# Nanobody design against a RidA family protein

Target, a RidA family protein from Pseudomonadota: MTSLQNALAATVLVLCTSGGAMAQAVIHNQDDANSPFAGSVIVPPGYTTYYISGSGPTVTNLNAPKDSIESFGDTATQTRTTLEGLKAKMEKLGVGFGDVVQARVYLAADPMNGGKMNPAAMNATWKTFFGTTAQPNKPARATIEAANLVKRGALVEIEFVAAKMVTPKR

Starting nanobody (VHH), numbered sequentially rather than by an antibody scheme: QVQLQESGGGLVQPGGSLRLSCAASGSISSINKMGWYRQAPGKQRELVAAIYSDGFTIYADSVKGRFTISRDNAKNTVYLQMNSLKPEDTAVYYCTATDFAKRKTYWGQGTQVTVSS

This is the structural model for those sequences.
Amino acid sequence: MTSLQNALAATVLVLCTSGGAMAQAVIHNQDDANSPFAGSVIVPPGYTTYYISGSGPTVTNLNAPKDSIESFGDTATQTRTTLEGLKAKMEKLGVGFGDVVQARVYLAADPMNGGKMNPAAMNATWKTFFGTTAQPNKPARATIEAANLVKRGALVEIEFVAAKMVTPKR
Amino acid sequence: QVQLQESGGGLVQPGGSLRLSCAASGSISSINKMGWYRQAPGKQRELVAAIYSDGFTIYADSVKGRFTISRDNAKNTVYLQMNSLKPEDTAVYYCTATDFAKRKTYWGQGTQVTVSS
């Protein structure tokens, strides 16, 4: 009597454990708390990939000339408005910053930083959007200095790839 | 045309606190950002913290959680509260003010902070 009930319970437990075909989570390898990016990001099968076109800054000073550094602000200001714009664009796609798996940051020389790119200001701003208590995930990321950006007055352009598990309907 | 007057530097033991102040005067109505940089001997000058006219703040990693930037708009003064000071914080600290329209950053003369036992 007892051994048969134990055999059935063991069978159920084995089936439950062997039935672990649930989708695996995205793995953000980001053990360095001070780093603005993950060392790597691993996307398992079953995720939809979103390629999100590079975005630049929006105007913060309407009194400055159109398409000028002065109208968009310094590197930190341009990073903030670029990320705010990306957040809004991504919301229309149904993805958030926690879904970003890869980022590319393109910086131009900042005349308010001695004519050099300002990765410190970009990173300080970036960390208000990624790796926070409210949004702990970080993407894999590269940052380079470009000779120019296409939009006049832009010091920052940011390009994202996101991945999210989308449950089919109908 | 913008003058910056720093105060509050000095010698302090590790784990101690200091509060730096920087008062701006002159043609200040168009200043978009104020902040603090520091330079230790033999090192490049680095950002410490900045505060924008809309209240947005940024911090260097090395000071985040220990330092707090704030401002009093009525006095055109920014403050840097520096807590849990470490020997690595030893540097000359410079106040800055930036006018985006003029592409001009104004610098204070610097104030020495020394963290030593």
């Amino acid at each position: 009597m007892t051994s048969l009930q134990n055999a059935l319970a063991a069978t159920v437990l084995v089936l439950c454990t062997s039935g672990g075909a649930m989708a695996q989570a995205v793995i953000h390898n980001q053990d360095d708390a001070n780093s603005p990016f993950a060392g790597s990001v691993i996307v398992p099968p079953g995720y939809t990939t979103y390629y999100i076109s590079g975005s630049g800054p929006t105007v913060t000073n309407l009194n400055a000339p159109k398409d000028s550094i002065e109208s968009f602000g310094d590197t930190a200001t341009q990073t903030r408005t670029t990320l705010e714009g990306l957040k809004a664009k991504m919301e229309k796609l149904g993805v958030g910053f926690g879904d970003v798996v890869q980022a590319r940051v393109y910086l131009a020389a900042d005349p308010m930083n001695g004519g050099k790119m300002n990765p410190a200001a970009m990173n300080a701003t970036w960390k208000t959007f990624f790796g926070t208590t409210a949004q702990p995930n970080k993407p894999a990321r590269a940052t380079i200095e470009a000779a120019n950006l296409v939009k006049r007055g832009a010091l920052v352009e940011i390009e994202f790839v996101a991945a999210k598990m989308v449950t089919p309907k109908r | 045309q913008v003058q910056l007057q720093e105060s509050g530097g000095g010698l302090v033991q590790p784990g101690g606190s200091l509060r730096l102040s920087c008062a701006a005067s002159g043609s200040i109505s168009s200043i978009n950002k104020m902040g603090w940089y520091r330079q230790a001997p033999g090192k490049q000058r680095e950002l410490v913290a900045a505060i924008y006219s809309d209240g947005f703040t940024i911090y260097a990693d090395s000071v985040k959680g220990r330092f707090t930037i704030s401002r009093d708009n009525a006095k055109n003064t920014v403050y840097l509260q520096m807590n849990s000071l470490k020997p690595e914080d030893t540097a000359v600290y410079y106040c800055t003010a930036t006018d985006f329209a003029k592409r001009k950053t104004y610098w204070g003369q610097g104030t020495q902070v020394t963290v030593s036992s």

All structures and effects reported here were computed, and none was measured.

## Round 1: Asp54Gly and Phe56Tyr

With Asp54Gly and Phe56Tyr, the binder was predicted to grip the target far worse than the starting design, which remained the template. In CDR2, Asp54 had formed a salt bridge with target Arg80, while Phe56 lay against that arginine and target Thr125. The variant could not be placed reliably. Losing the charge pair was a plausible cause, but the added tyrosine hydroxyl could also have contributed.

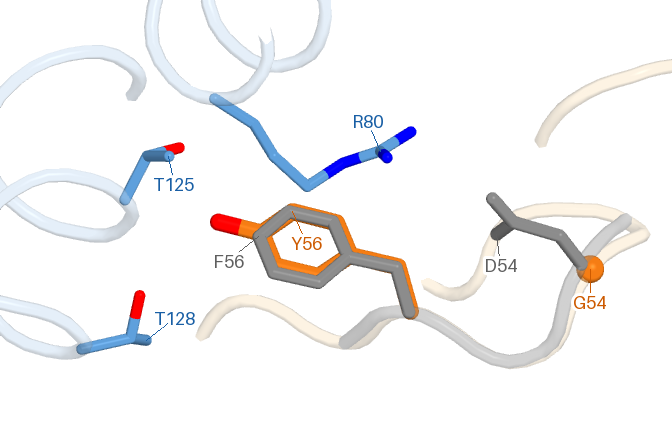
Phe56Tyr and Asp54Gly laid onto the earlier pose near target Arg80, Thr125 and Thr128, with old side chains gray, new ones orange and target residues blue. Throughout, dashed lines are the polar contacts of just the one model drawn; the text follows the consensus of the predictions, so the two can differ.

## Round 2: Tyr52Gln

The Tyr52Gln variant was expected to gain affinity and became the template. Tyr52 in CDR2 had rested on target Asp74 and hydrogen-bonded to it. Glutamine bonded instead to Thr77 and Arg80 on a target helix, which its flexible amide, both donor and acceptor, probably suited better. Binder Phe56 also gained packing on target Thr128, and binder Phe100 on target Thr77.

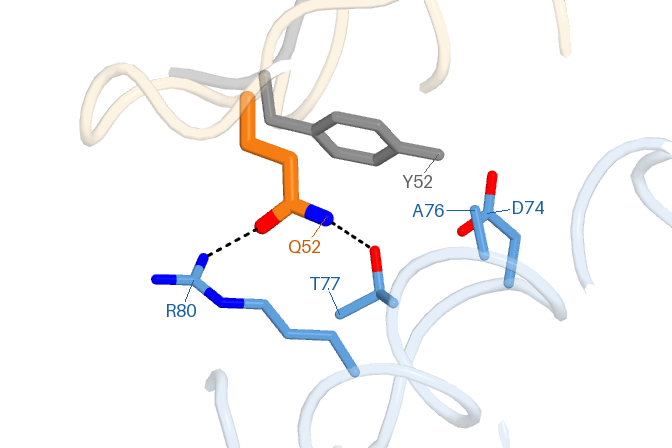
Tyr52Gln with target Asp74, Ala76, Thr77 and Arg80.

## Round 3: Thr57Ser and Asp99Ala

All told, the Thr57Ser and Asp99Ala variant bound more strongly in the prediction, and both changes were carried forward. Before and after, CDR2 position 57 only grazed target Thr128, and CDR3 position 99 only grazed target Met112. The contacts did not explain the gain, and neither change could be credited alone.

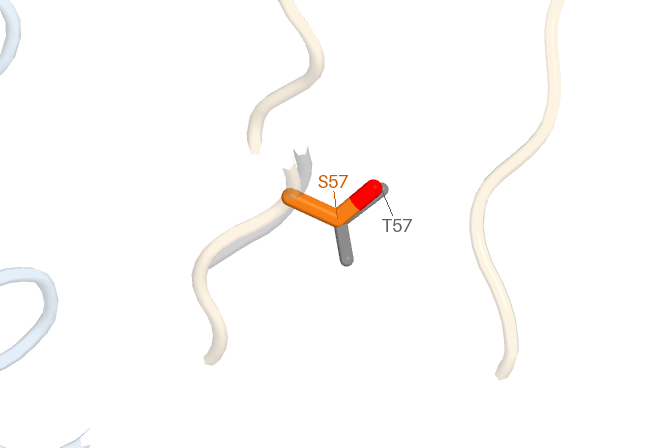
Thr57Ser, with no target residue close enough to be drawn.

## Round 4: Thr98Ser and Ala101Leu

After Thr98Ser and Ala101Leu in CDR3, predicted affinity was far lower, and the template was kept. Thr98 had packed against target Met112, whereas serine, lacking the methyl group, merely brushed target Asp74. Ala101 had hardly reached target Glu70, and leucine settled against target Ala64. Either the lost methionine contact or the added bulk may have been responsible.

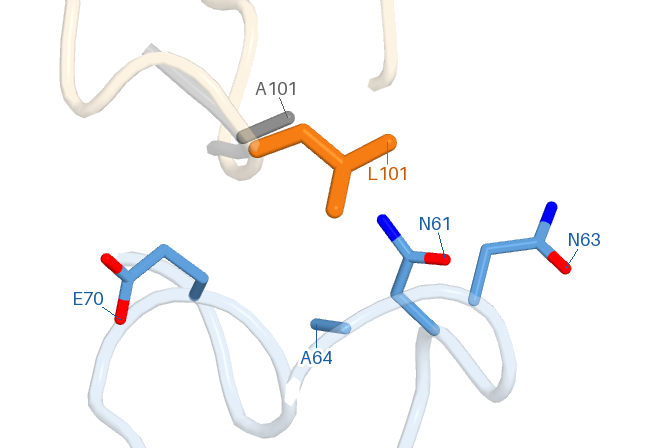
Ala101Leu with target Asn61, Asn63, Ala64 and Glu70.

## Round 5: Phe100Gln

Phe100Gln made the binder a worse predicted partner for the target and was dropped. This CDR3 ring had covered target Glu70, Gly73, Asp74, Thr77 and Met112. Glutamine kept the Gly73 contact and hydrogen-bonded to target Thr60 and the backbone of target Glu70 and Ser71. Those bonds apparently could not replace the ring's broad packing.

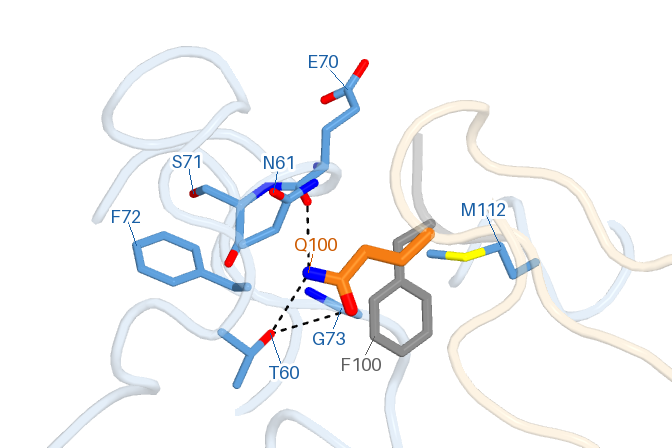
Phe100Gln with target Thr60, Glu70, Ser71, Gly73 and Met112.

## Round 6: Phe100Trp

With Phe100Trp, the modelled grip was far worse, so phenylalanine stayed. Tryptophan still lay on target Gly73, Thr77 and Met112 and reached Thr60, but gave up Glu70 and Asp74. Binder Phe56 also lost target Thr128. The larger ring seemed to fit differently, disturbing contacts as far away as CDR2.

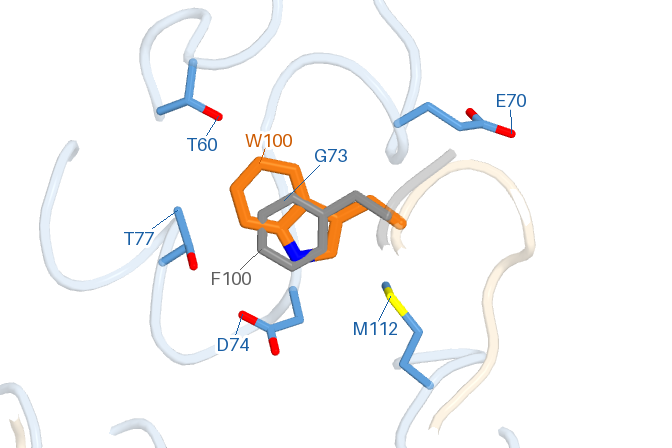
Phe100Trp with target Thr60, Glu70, Gly73, Asp74, Thr77 and Met112.

## Round 7: Lys33Ser and Gln52Tyr

The Lys33Ser and Gln52Tyr variant was expected to keep roughly the template's affinity and was not adopted. Lys33 in CDR1 had formed a salt bridge with target Asp74, which serine scarcely touched. Tyr52 replaced glutamine's bonds to target Thr77 and Arg80 with a bond to Asp74 and packing on Asp74 and Ala76. Binder Arg103 lost its salt bridge to target Glu70 and gained contact with target Pro111. Since glutamine had outperformed tyrosine in round 2, removing the lysine may have offset the reversal.

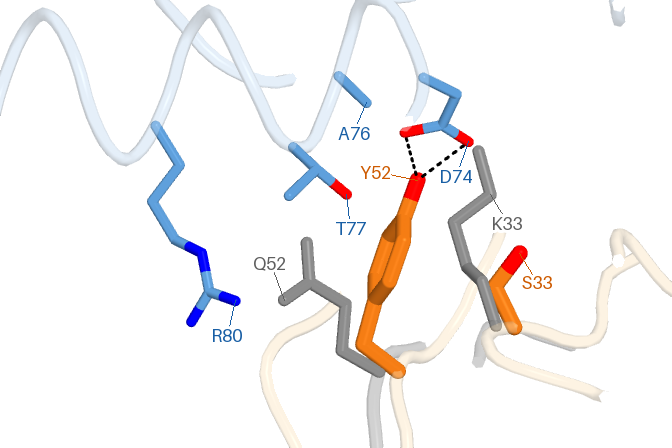
Gln52Tyr and Lys33Ser with target Asp74, Ala76, Thr77 and Arg80.

## Round 8: Asp54Asn and Thr105Arg

Overall, the Asp54Asn and Thr105Arg variant was computed to bind far more weakly and was discarded. No dependable pose emerged. Asparagine removed the charge that had paired with target Arg80, and arginine replaced a CDR3 threonine that had hydrogen-bonded to the backbone of target Met112. Either loss could have mattered.

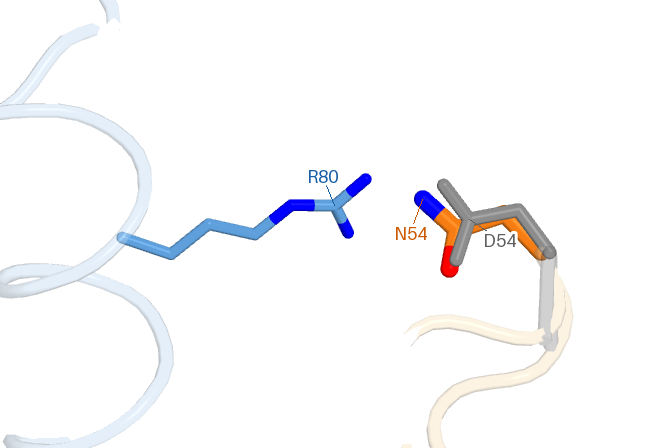
Asp54Asn laid onto the earlier pose beside target Arg80.

## Round 9: Asp54Gly and Arg103Ile

After Asp54Gly and Arg103Ile, predicted affinity was far lower, and the template stood. Asp54 had paired with target Arg80, and Arg103 in CDR3 had both packed and paired with target Glu70. Neither replacement could form a salt bridge, which may be why the model found no convincing placement.

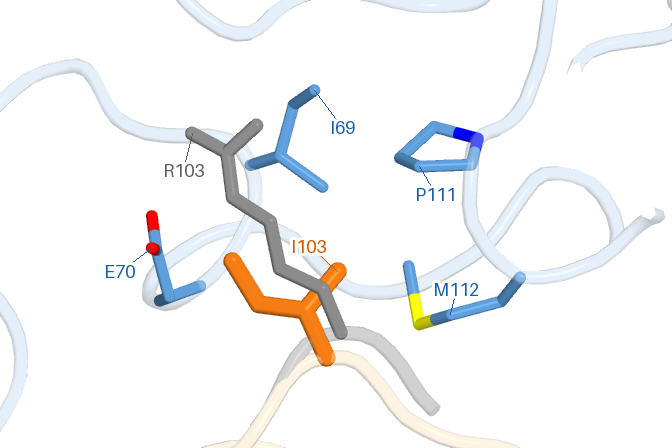
Arg103Ile laid onto the earlier pose near target Ile69, Glu70, Pro111 and Met112.

## Round 10: Lys33Asn

Lys33Asn made the binder bind far better in the prediction, and this variant became the template. The lysine's salt bridge to target Asp74 gave way to hydrogen bonds from asparagine to target Asp74 and Thr77. Binder Gln52 released Thr77 but kept target Arg80. A short, neutral side chain probably fitted here better than a long, charged one, consistent with the serine in round 7.

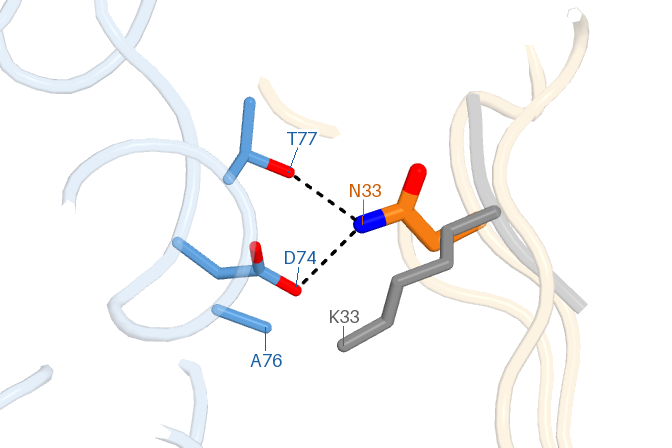
Lys33Asn with target Asp74, Ala76 and Thr77.

## Round 11: Ile58Arg and Phe100Trp

With Ile58Arg and Phe100Trp, the predicted grip was far worse, and neither was kept. Ile58 in CDR2 had packed on target Ala124 and Thr125, a helical patch that seemed ill suited to a long, charged residue. Phe100 had spanned the target surface from Glu70 to Met112. The variant's position was too uncertain to assign contacts, and because tryptophan had already fared badly alone, the arginine's share was unknown.

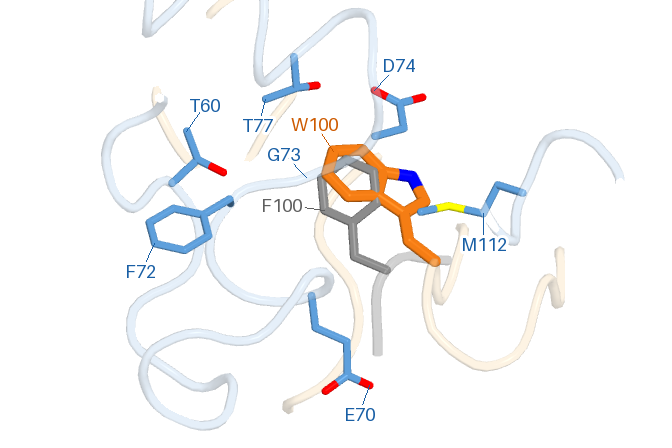
Phe100Trp with target Thr60, Glu70, Gly73, Asp74, Thr77 and Met112.

## Round 12: Ile58Leu

The Ile58Leu variant was expected to lose affinity, so isoleucine stayed. Leucine packed on the same target residues, Ala124 and Thr125, and binder Arg103 gained contact with target Ile69. The contacts gave no clear reason for the loss, though isoleucine's branching near the backbone may have fitted the helix more closely.

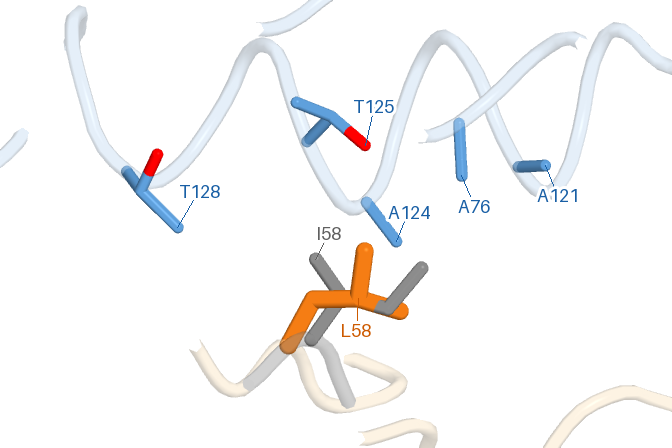
Ile58Leu with target Ala76, Ala121, Ala124, Thr125 and Thr128.

## Round 13: Ala101Val and Lys104Leu

Taken together, Ala101Val and Lys104Leu weakened predicted binding and were dropped. Both CDR3 positions stayed peripheral: valine skimmed target Asn61 as well as Glu70, and leucine, like lysine, barely reached target Met112. Binder Arg103 picked up target Ile69. The new hydrophobic side chains found little to pack on, but the contacts did not account for the decline.

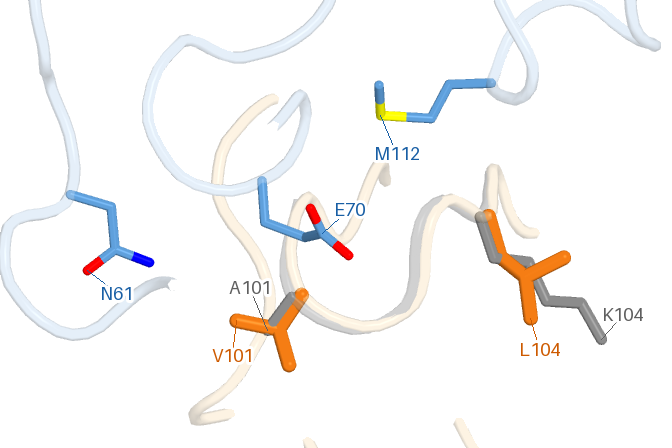
Ala101Val and Lys104Leu with target Asn61, Glu70 and Met112.

## Round 14: Gln52Tyr

After Gln52Tyr, computed affinity was far lower, and glutamine was retained. Tyrosine gave up the hydrogen bond to target Arg80 and bonded to target Asp74 and Thr77, while binder Asn33 lost its bond to Thr77. Tyrosine appeared to compete for Asn33's partners, whereas glutamine complemented it by reaching Arg80.

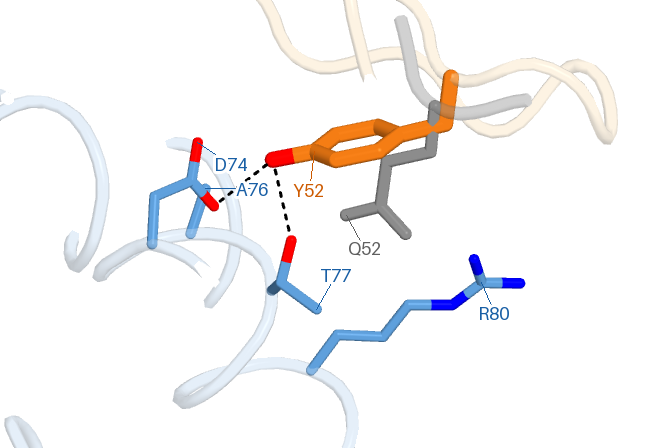
Gln52Tyr with target Asp74, Ala76, Thr77 and Arg80.

## Round 15: Arg103Met

Arg103Met left the binder predicted to bind far worse, and it was not kept. Arginine's packing and salt bridge with target Glu70 were replaced by packing on target Ile69 and Pro111. Binder Thr98 gained a hydrogen bond and packing with target Asp74, but binder Phe56 and Ile58 lost target Thr125, and framework Asp61 lost its packing on target Lys127. The arginine may have helped orient the whole nanobody, although its salt bridge had disappeared in round 7 without a net penalty.

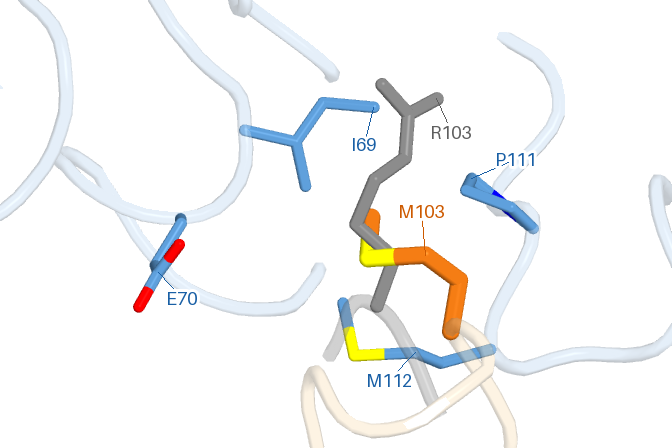
Arg103Met with target Ile69, Glu70, Pro111 and Met112.

## Round 16: Tyr59His and Phe100Leu

With Tyr59His and Phe100Leu, the modelled grip was far worse, and the template stood. Tyr59 in CDR2 had grazed target Ala124, and histidine made no lasting contact. Leucine kept phenylalanine's target partners except Thr77, which binder Gln52 now touched and hydrogen-bonded. Binder Arg103 shifted its packing from target Glu70 to Pro111. Incomplete coverage at position 100 fitted the earlier results, but the histidine could not be ruled out.

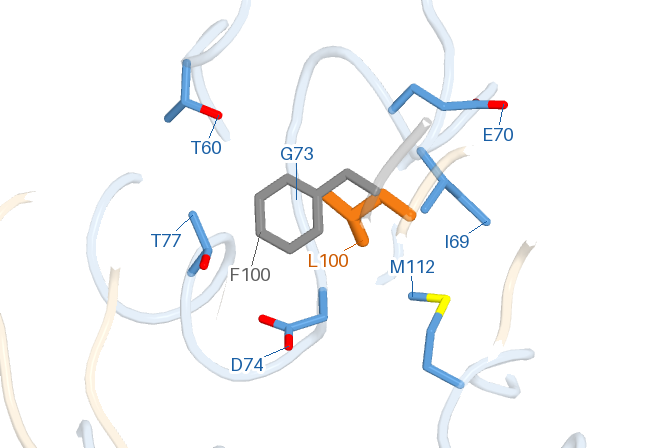
Phe100Leu with target Thr60, Ile69, Glu70, Gly73, Asp74, Thr77 and Met112.

## Round 17: Asp54Thr and Lys104Ile

The Asp54Thr and Lys104Ile variant was expected to lose much of its affinity and was set aside. It had no trustworthy pose. Lys104 had only brushed target Met112, so losing the salt bridge from Asp54 to target Arg80 seemed the likelier cause, though this was not isolated.

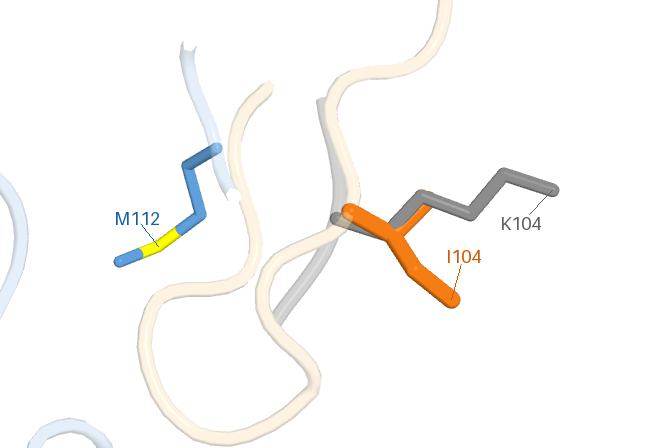
Lys104Ile laid onto the earlier pose beside target Met112.

## Final design

The best design was the round 10 template, carrying Lys33Asn, Tyr52Gln, Thr57Ser and Asp99Ala. It was predicted to bind far better than the start, with a confidently modelled interface.

Final sequence: QVQLQESGGGLVQPGGSLRLSCAASGSISSINNMGWYRQAPGKQRELVAAIQSDGFSIYADSVKGRFTISRDNAKNTVYLQMNSLKPEDTAVYYCTATAFAKRKTYWGQGTQVTVSS

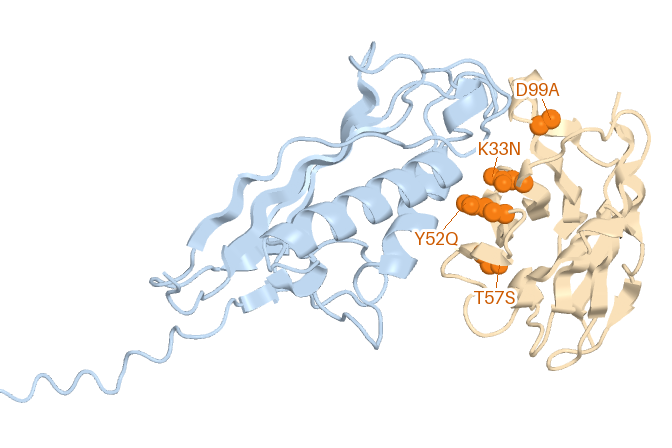
The final complex, with the target pale blue, the binder pale orange and side chains that differ from the start as orange spheres.

## What the target wants

The predictions favored neutral amides at the polar center: binder Asn33 bonding to target Asp74 and Thr77, and binder Gln52 to target Arg80. They also favored an acid at binder position 54, facing Arg80. Every variant without it lost its pose, though each carried a second change. Arginine was preferred at binder position 103, beside target Glu70.

For packing, the predictions favored binder Phe100 across target Glu70, Gly73, Asp74, Thr77 and Met112, and binder Ile58 on target Ala124 and Thr125. Binder Phe56 covered target Arg80, Thr125 and Thr128, binder Thr98 and Thr105 held target Met112, and binder Asp61 paired with target Lys127, but none of these was changed alone.

The predictions argued against lysine at binder position 33, tyrosine at 52, leucine at 58, replacing Phe100, and removing the charges at 54 or 103. Hydrophobic replacements at the peripheral positions 101 and 104, tried only in paired changes, brought no predicted benefit.